The target is a 2Fe-2S iron-sulfur cluster binding domain-containing protein from Mycobacterium sp.

Target sequence: MTLDSGTRCAVSDSADTVAGGTVTITLDGKTVSVPLNAKETLLESARRGGLVPPYSCEAGNCGTCIATVKEGKVTMRLNKVLSDEEIEEGLVLTCQGMPETTVVVDYDD

Starting minibinder sequence: PSPLEIVNAFIRRIRILLNMMLIGPSERLLERAKREMREGRKFAQENRGDPEAFERFHRAFLEHVRMVAEIKREMRRLSQ

Modelled complex:
């Protein structure tokens, strides 16, 4: 195993190299991009980017957190609202959606 | 106006848009439907405190999000 500075699997001190992606989110005409964090939902990523995402899912209304995935892959840990057809159309519950790749998500679309 | 009155007005507005879609989708219809979606989200973010109104809003809002998706689908189909 040969190590070089910053180019191989032994480079673990850069959070960006773990996932290598970004989460881009548009809400109410404002677009932010943040480094992908695979342990965060899209809703949490929107907040980290400075957006004020829809009313809390803790109030039991996950429908207001729905957005459209324009690019990339997202996996929902729980889904009690969207049908398989709606997921295929690109809809996602951002309170449950975990980004797997660079993603572009749009609440306004 | 009360939270319930706001929700009922929202429901009326999205039903008008649904009827317009039956005539045919258009960029103007899509833009109006997206605007209603953004306005509905602002209502939810402001935490209007009537549980019955919010529950009715949530159902209507989900239906509207689905309508926006259908409008986009139909416009893609027509542009091909």
């Amino acid at each position: 195993m040969t190590l070089d500075s910053g180019t191989r699997c032994a480079v673990s001190d850069s959070a960006d190299t773990v996932a290598g992606g970004t989460v881009t989110i548009t809400l109410d005409g404002k677009t932010v991009s943040v480094p992908l964090n695979a342990k965060e939902t899209l809703l949490e990523s929107a907040r980290r980017g400075g957006l004020v995402p829809p009313y809390s899912c803790e109030a039991g209304n996950c429908g207001t957190c729905i957005a459209t995935v324009k690019e990339g892959k997202v996996t929902m840990r729980l889904n009690k609202v969207l049908s398989d057809e709606e997921i295929e159309e690109g809809l996602v519950l951002t309170c449950q959606g975990m980004p797997e790749t660079t993603v572009v998500v749009d609440y306004d679309d | 106006p009360s939270p319930l009155e706001i929700v009922n007005a929202f429901i009326r507005r999205i039903r008008i848009l649904l009827n317009m879609m039956l005539i045919g989708p258009s960029e103007r219809l899509l833009e109006r439907a997206k605007r209603e979606m953004r306005e509905g989200r602002k209502f939810a973010q402001e935490n209007r405190g009537d549980p019955e109104a919010f529950e009715r809003f949530h159902r209507a809002f989900l239906e509207h999000v689905r309508m926006v998706a259908e409008i986009k689908r139909e416009m893609r189909r027509l542009s091909q």

Nothing here was measured in the lab: the structures and the effects on binding are all computational predictions.

The first design made the substitution K34R in the binder's second helix, where the lysine lay against the target's D109 and formed a salt bridge with it. Predicted affinity was lower. Arginine kept the salt bridge but lost the packing, which suggests that the fit of the side chain mattered as well as its charge.

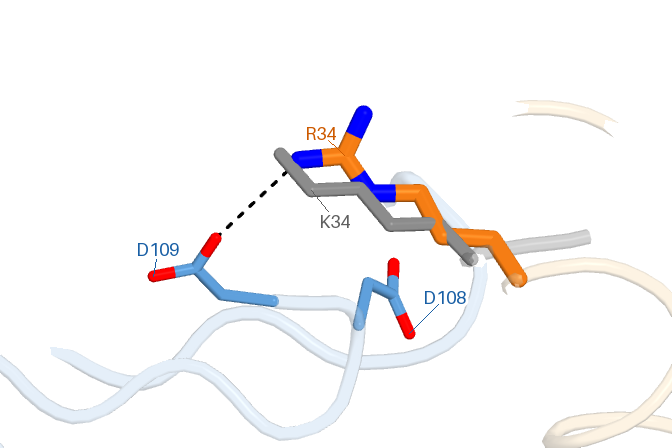
K34R beside target residues D108 and D109, with the old side chain in gray, the new one in orange and the target's residues in blue. Only one of the repeated predictions is pictured each time, with dashes for its possible hydrogen bonds; the discussion ignores those that don't recur across predictions.

M37Y, also made on the starting sequence, replaced a second-helix methionine that rested against the target's D108 and D109. The modelled interaction got weaker. Tyrosine left those aspartates and only grazed the target's I66 and Y107. The binder's R41 gained salt bridges to target D28 and D108, but both it and binder Q45 lost hydrogen bonds to the target backbone. The rigid ring may have unsettled its neighbors while offering little itself.

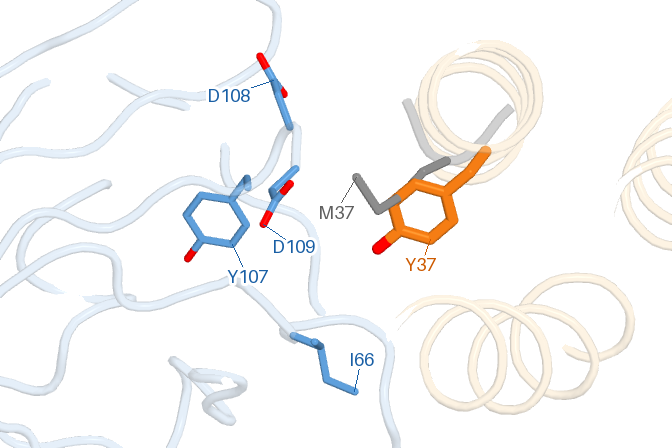
M37Y with the target's I66, Y107, D108 and D109.

One turn along the helix, R41W replaced an arginine that packed against the target's P54 and Y107 and hydrogen-bonded to the backbone of I66 and Y107. This design was predicted to bind far worse. It could not be placed reliably on the target, so its contacts are unknown. A bulky tryptophan may simply not fit where the slender arginine reached in.

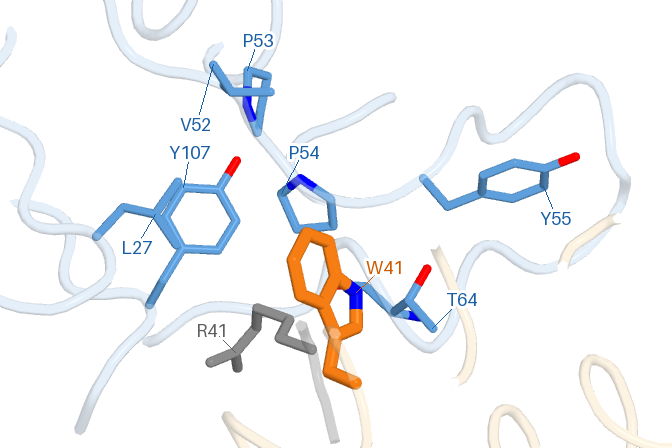
The R41W variant overlaid on the earlier design's pose, near target residues including P54, T64 and Y107.

Q45I changed a second-helix glutamine that touched the target's P54 and hydrogen-bonded to the backbone of V52 and P53. Predicted affinity was about the same, and the starting sequence remained the working design. Isoleucine cannot make those hydrogen bonds, but it packed against target P54 and T64. Elsewhere, the binder's R38 and R48 gained bonds to the target backbone while its R66 lost one, so gains and losses may have cancelled.

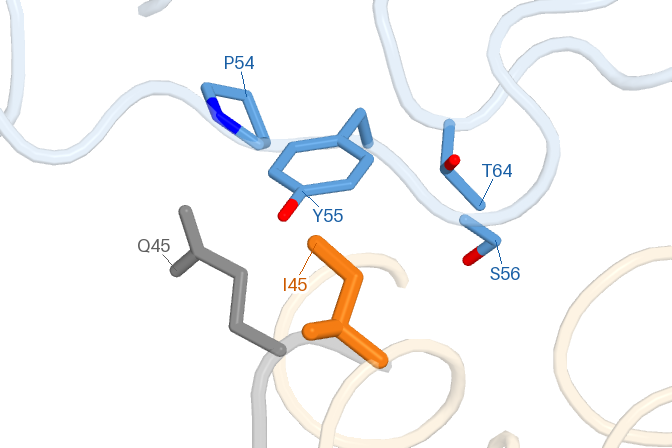
Q45I with the target's P54, Y55, S56 and T64, the old binder overlaid on the new pose.

K34H returned to the binder lysine that paired with the target's D109. The substitution was predicted to destabilize the complex. Histidine hydrogen-bonded to the backbone of target D108, but the salt bridge and packing with D109 disappeared, and the binder's R38 no longer lay against D108. Both replacements for K34 gave up packing with D109, a plausible shared cause of their results.

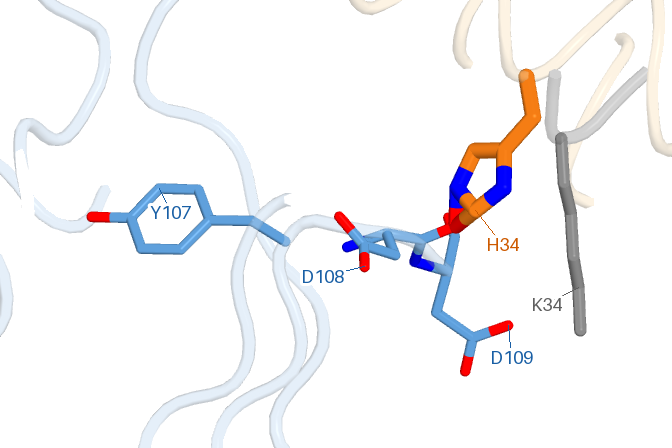
K34H near the target's Y107, D108 and D109.

M37R put a positive charge in place of the methionine lying against the target's D108 and D109. Predicted affinity was higher, and this became the working design. Arginine hydrogen-bonded to the backbone of both aspartates. Nearby, the binder's R41 traded its contacts with target Y107 for a bond to the backbone of T64, and binder F54 settled against target S56. A long, positive hydrogen-bond donor probably suits the acidic end of the target chain better than methionine or tyrosine does, even without forming a salt bridge.

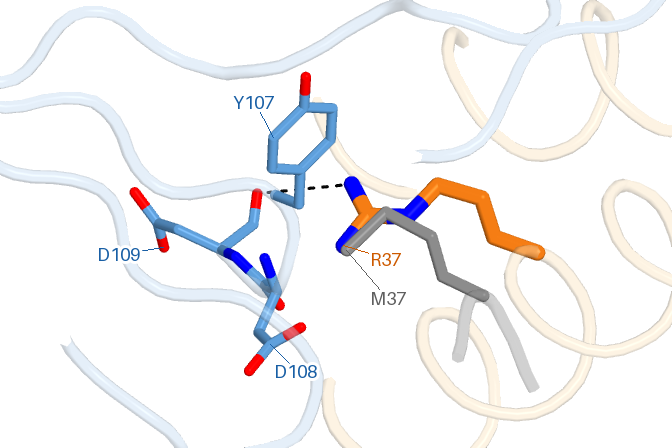
M37R alongside the target's Y107, D108 and D109.

With M37R carried forward, F57R altered the binder's third helix. The phenylalanine had touched the target's T64 in the starting complex but had no lasting target contact in the working design. The modelled interaction became much weaker. Arginine found no partner on the target either, so the contacts do not explain the result. One possibility is that the aromatic ring helps hold the binder's own helices in position.

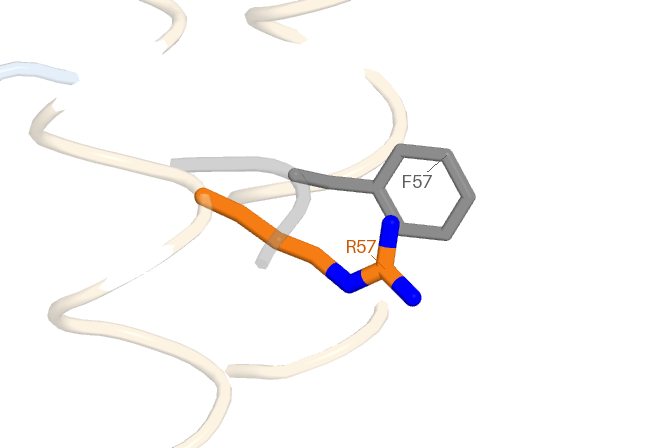
F57R, with no target residue near enough to be shown.

R37S shortened the newly installed arginine, which bonded to the backbone of the target's D108 and D109. Predicted affinity fell sharply. Serine did not engage the target, and although the binder's R38 picked up contacts with D108, its H58, F61 and K72 each lost an interaction. Serine can donate a hydrogen bond, but it probably lacks the reach and charge that made arginine useful here.

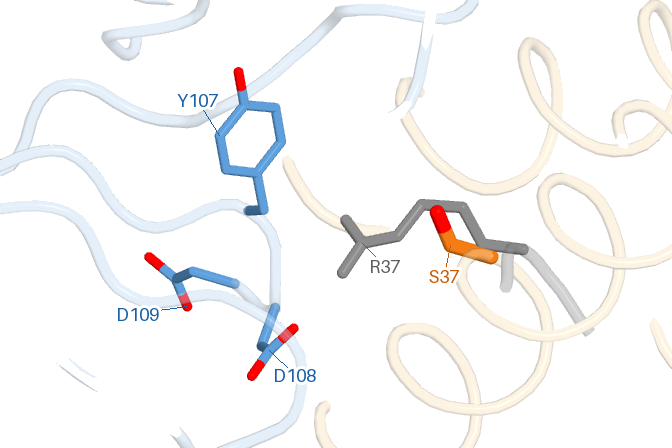
R37S with target residues Y107, D108 and D109.

R41A trimmed the binder arginine that now touched the target's P54 and hydrogen-bonded to the backbone of T64 and I66. The design was predicted to bind much worse. Alanine still touched P54, but the hydrogen bonds were gone, as was the one between binder H58 and target G63. New contacts elsewhere, including a salt bridge from binder R38 to target D28, apparently could not replace a long side chain reaching the target backbone.

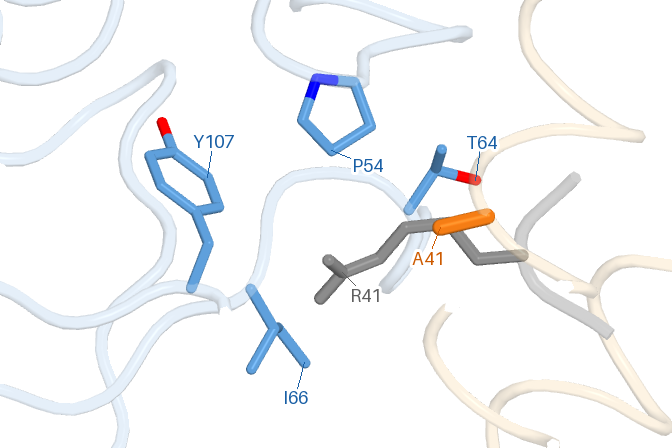
R41A among the target's P54, T64, I66 and Y107.

Near the end of the third helix, R76F replaced an arginine that only brushed the target's E89 in the working design. Predicted affinity was lower. Phenylalanine made no persistent contact with the target. Opposite charges attract even when loosely paired, so the arginine may have contributed more near this acidic target helix than its light contact implied.

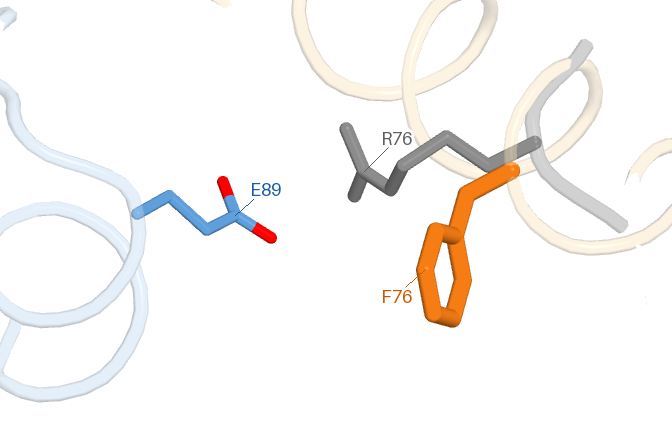
R76F and the target's E89.

A69Q lengthened a third-helix alanine that also lay just within reach of the target's E89. The substitution was predicted to stabilize the complex, and it joined M37R in the working design. Glutamine hydrogen-bonded to E89 and packed against target L91. It seems to have bridged a gap that alanine left open, supplying an amide for the carboxylate and extra surface for the leucine.

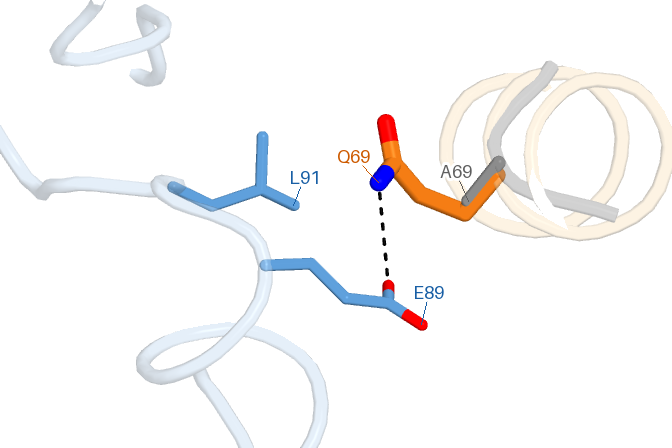
A69Q beside the target's E89 and L91.

On that background, R41Y replaced the arginine that touched the target's P54 and bonded to the backbone of I66. The modelled interaction got far weaker. The contacts give no clear reason: tyrosine kept both interactions and added packing and a backbone hydrogen bond with target Y107, while the binder's R66 gained contacts too. Tryptophan, alanine and tyrosine all removed a positive charge facing an acidic target, which may be why all three fared so poorly.

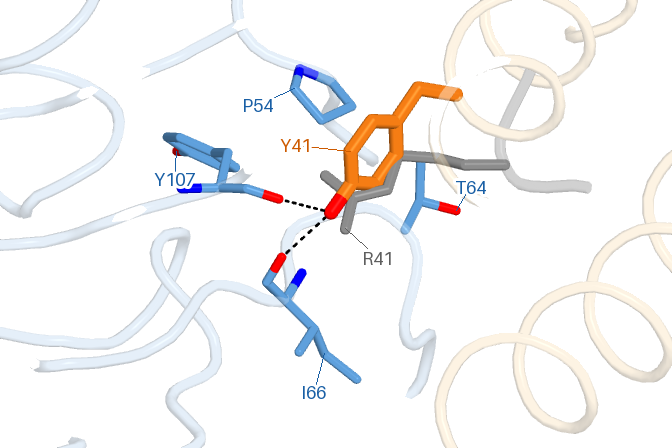
R41Y with target residues P54, T64, I66 and Y107.

H58N changed a third-helix histidine that sat against the target's C62 and hydrogen-bonded to the backbone of G63. Predicted binding was essentially unchanged, and the substitution was not kept. Asparagine reproduced both contacts, while the binder's R73 gained packing against target E85 and E89. An amide can apparently do the same job as the histidine ring at this target loop.

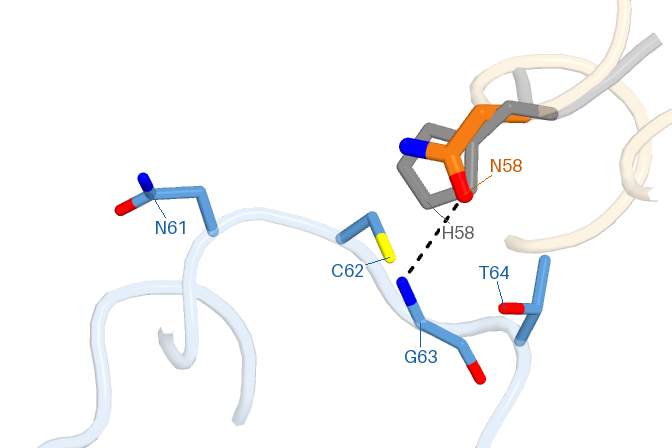
H58N next to the target's N61, C62, G63 and T64.

E70R reversed the charge of a third-helix glutamate that had no regular contact with the target. Predicted affinity was much lower. Arginine did not engage the target either, and although hydrogen bonds shifted at the binder's R48, H58 and R66, those changes do not readily explain the drop. The glutamate may help balance the binder's nearby R66 and R73, in which case another arginine would crowd the helix with like charges.

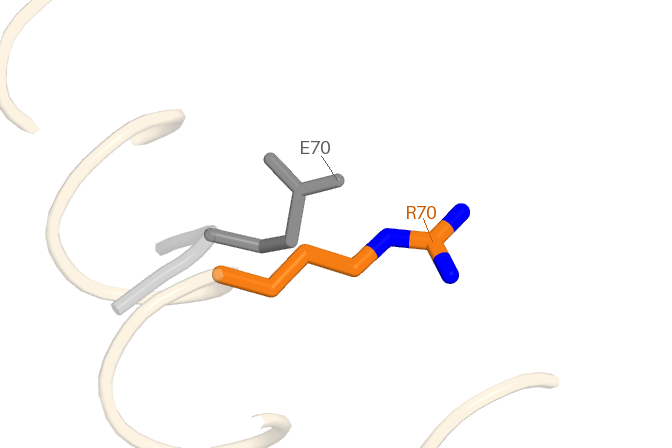
E70R, with no target residue within drawing distance.

F57R was then tried with A69Q present, the binder's phenylalanine still lacking a consistent target contact. It was predicted to bind worse than the working design. As before, arginine made no lasting contact with the target. A loss on both backgrounds fits the idea that F57 supports the binder's own structure, though it does not prove it.

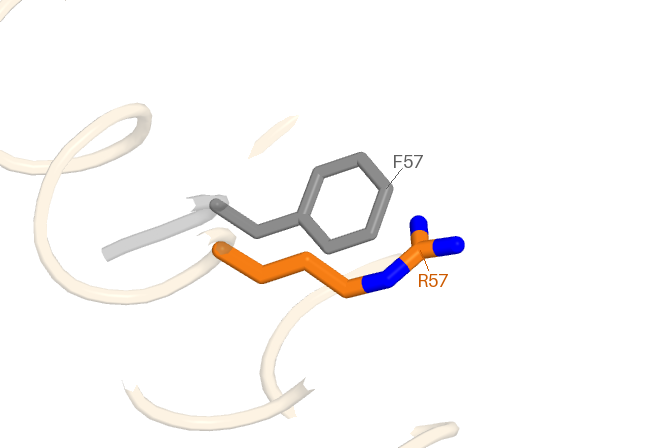
F57R in the binder carrying A69Q, with no target residue close enough to appear.

E31R reversed the charge of a second-helix glutamate that had no stable partner on the target. The modelled interaction was about as strong as before, and the working design stayed as it was. Arginine also made no sustained target contact, and the only addition was packing between binder R73 and target E89. Extra positive charge seems to offer little unless it is placed where it can meet the target.

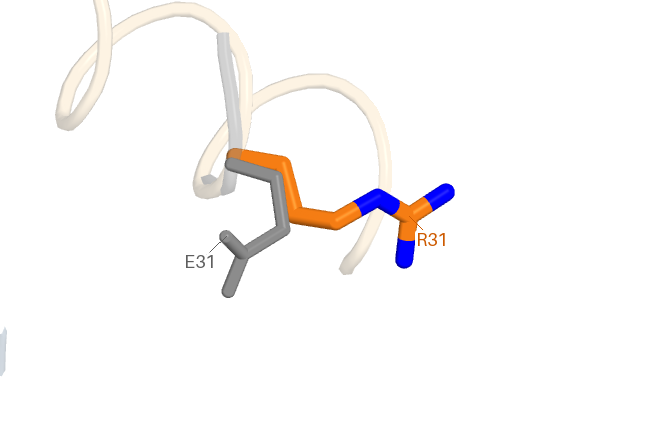
E31R, with no target residue close enough to be included.

The best design overall carried M37R and A69Q. It was predicted to bind far better than the starting sequence, and its interface was modelled with confidence.

Final sequence: PSPLEIVNAFIRRIRILLNMMLIGPSERLLERAKRERREGRKFAQENRGDPEAFERFHRAFLEHVRMVQEIKREMRRLSQ

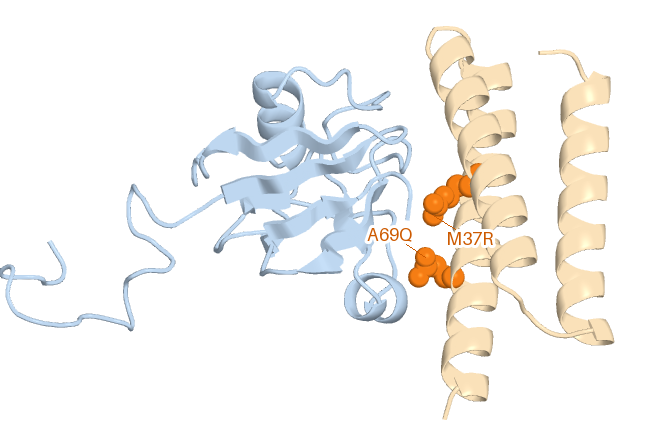
The whole final complex, with the target in pale blue, the binder in pale orange and the side chains changed by M37R and A69Q as orange spheres.

The predictions favor a binder whose second helix presents long, positively charged side chains. Lysine at binder position 34 pairs with and packs against the target's D109, arginine at 37 reaches the backbone of target D108 and D109, and arginine at 41 lies against target P54 while bonding to the backbone of I66. Position 41 was especially unforgiving, since every replacement tried brought a large predicted loss. There is more freedom at binder position 45, where glutamine and isoleucine fared alike, and at 58, where either histidine or asparagine bonded to the backbone of target G63.

On the third helix, the favored design sets hydrophobic F54, F61, L62 and V65 against the target surface formed by S56, C62 to T64, I66 and V81, though those binder positions were never varied. Farther along, binder Q69 offers a polar side chain long enough to reach target E89 and L91. The binder's R66, R73 and R76 pair with the target's acidic helix at E85, E86 and E89, and its K72 adds another hold on target D109.

The predictions argue against small or aromatic residues at binder positions 37 and 41, against exchanging K34 for arginine or histidine, and against trading R76 for phenylalanine. They also discourage adding arginine indiscriminately just because the target is acidic: the binder's F57 and E70 were better left alone, even with no direct hold on the target.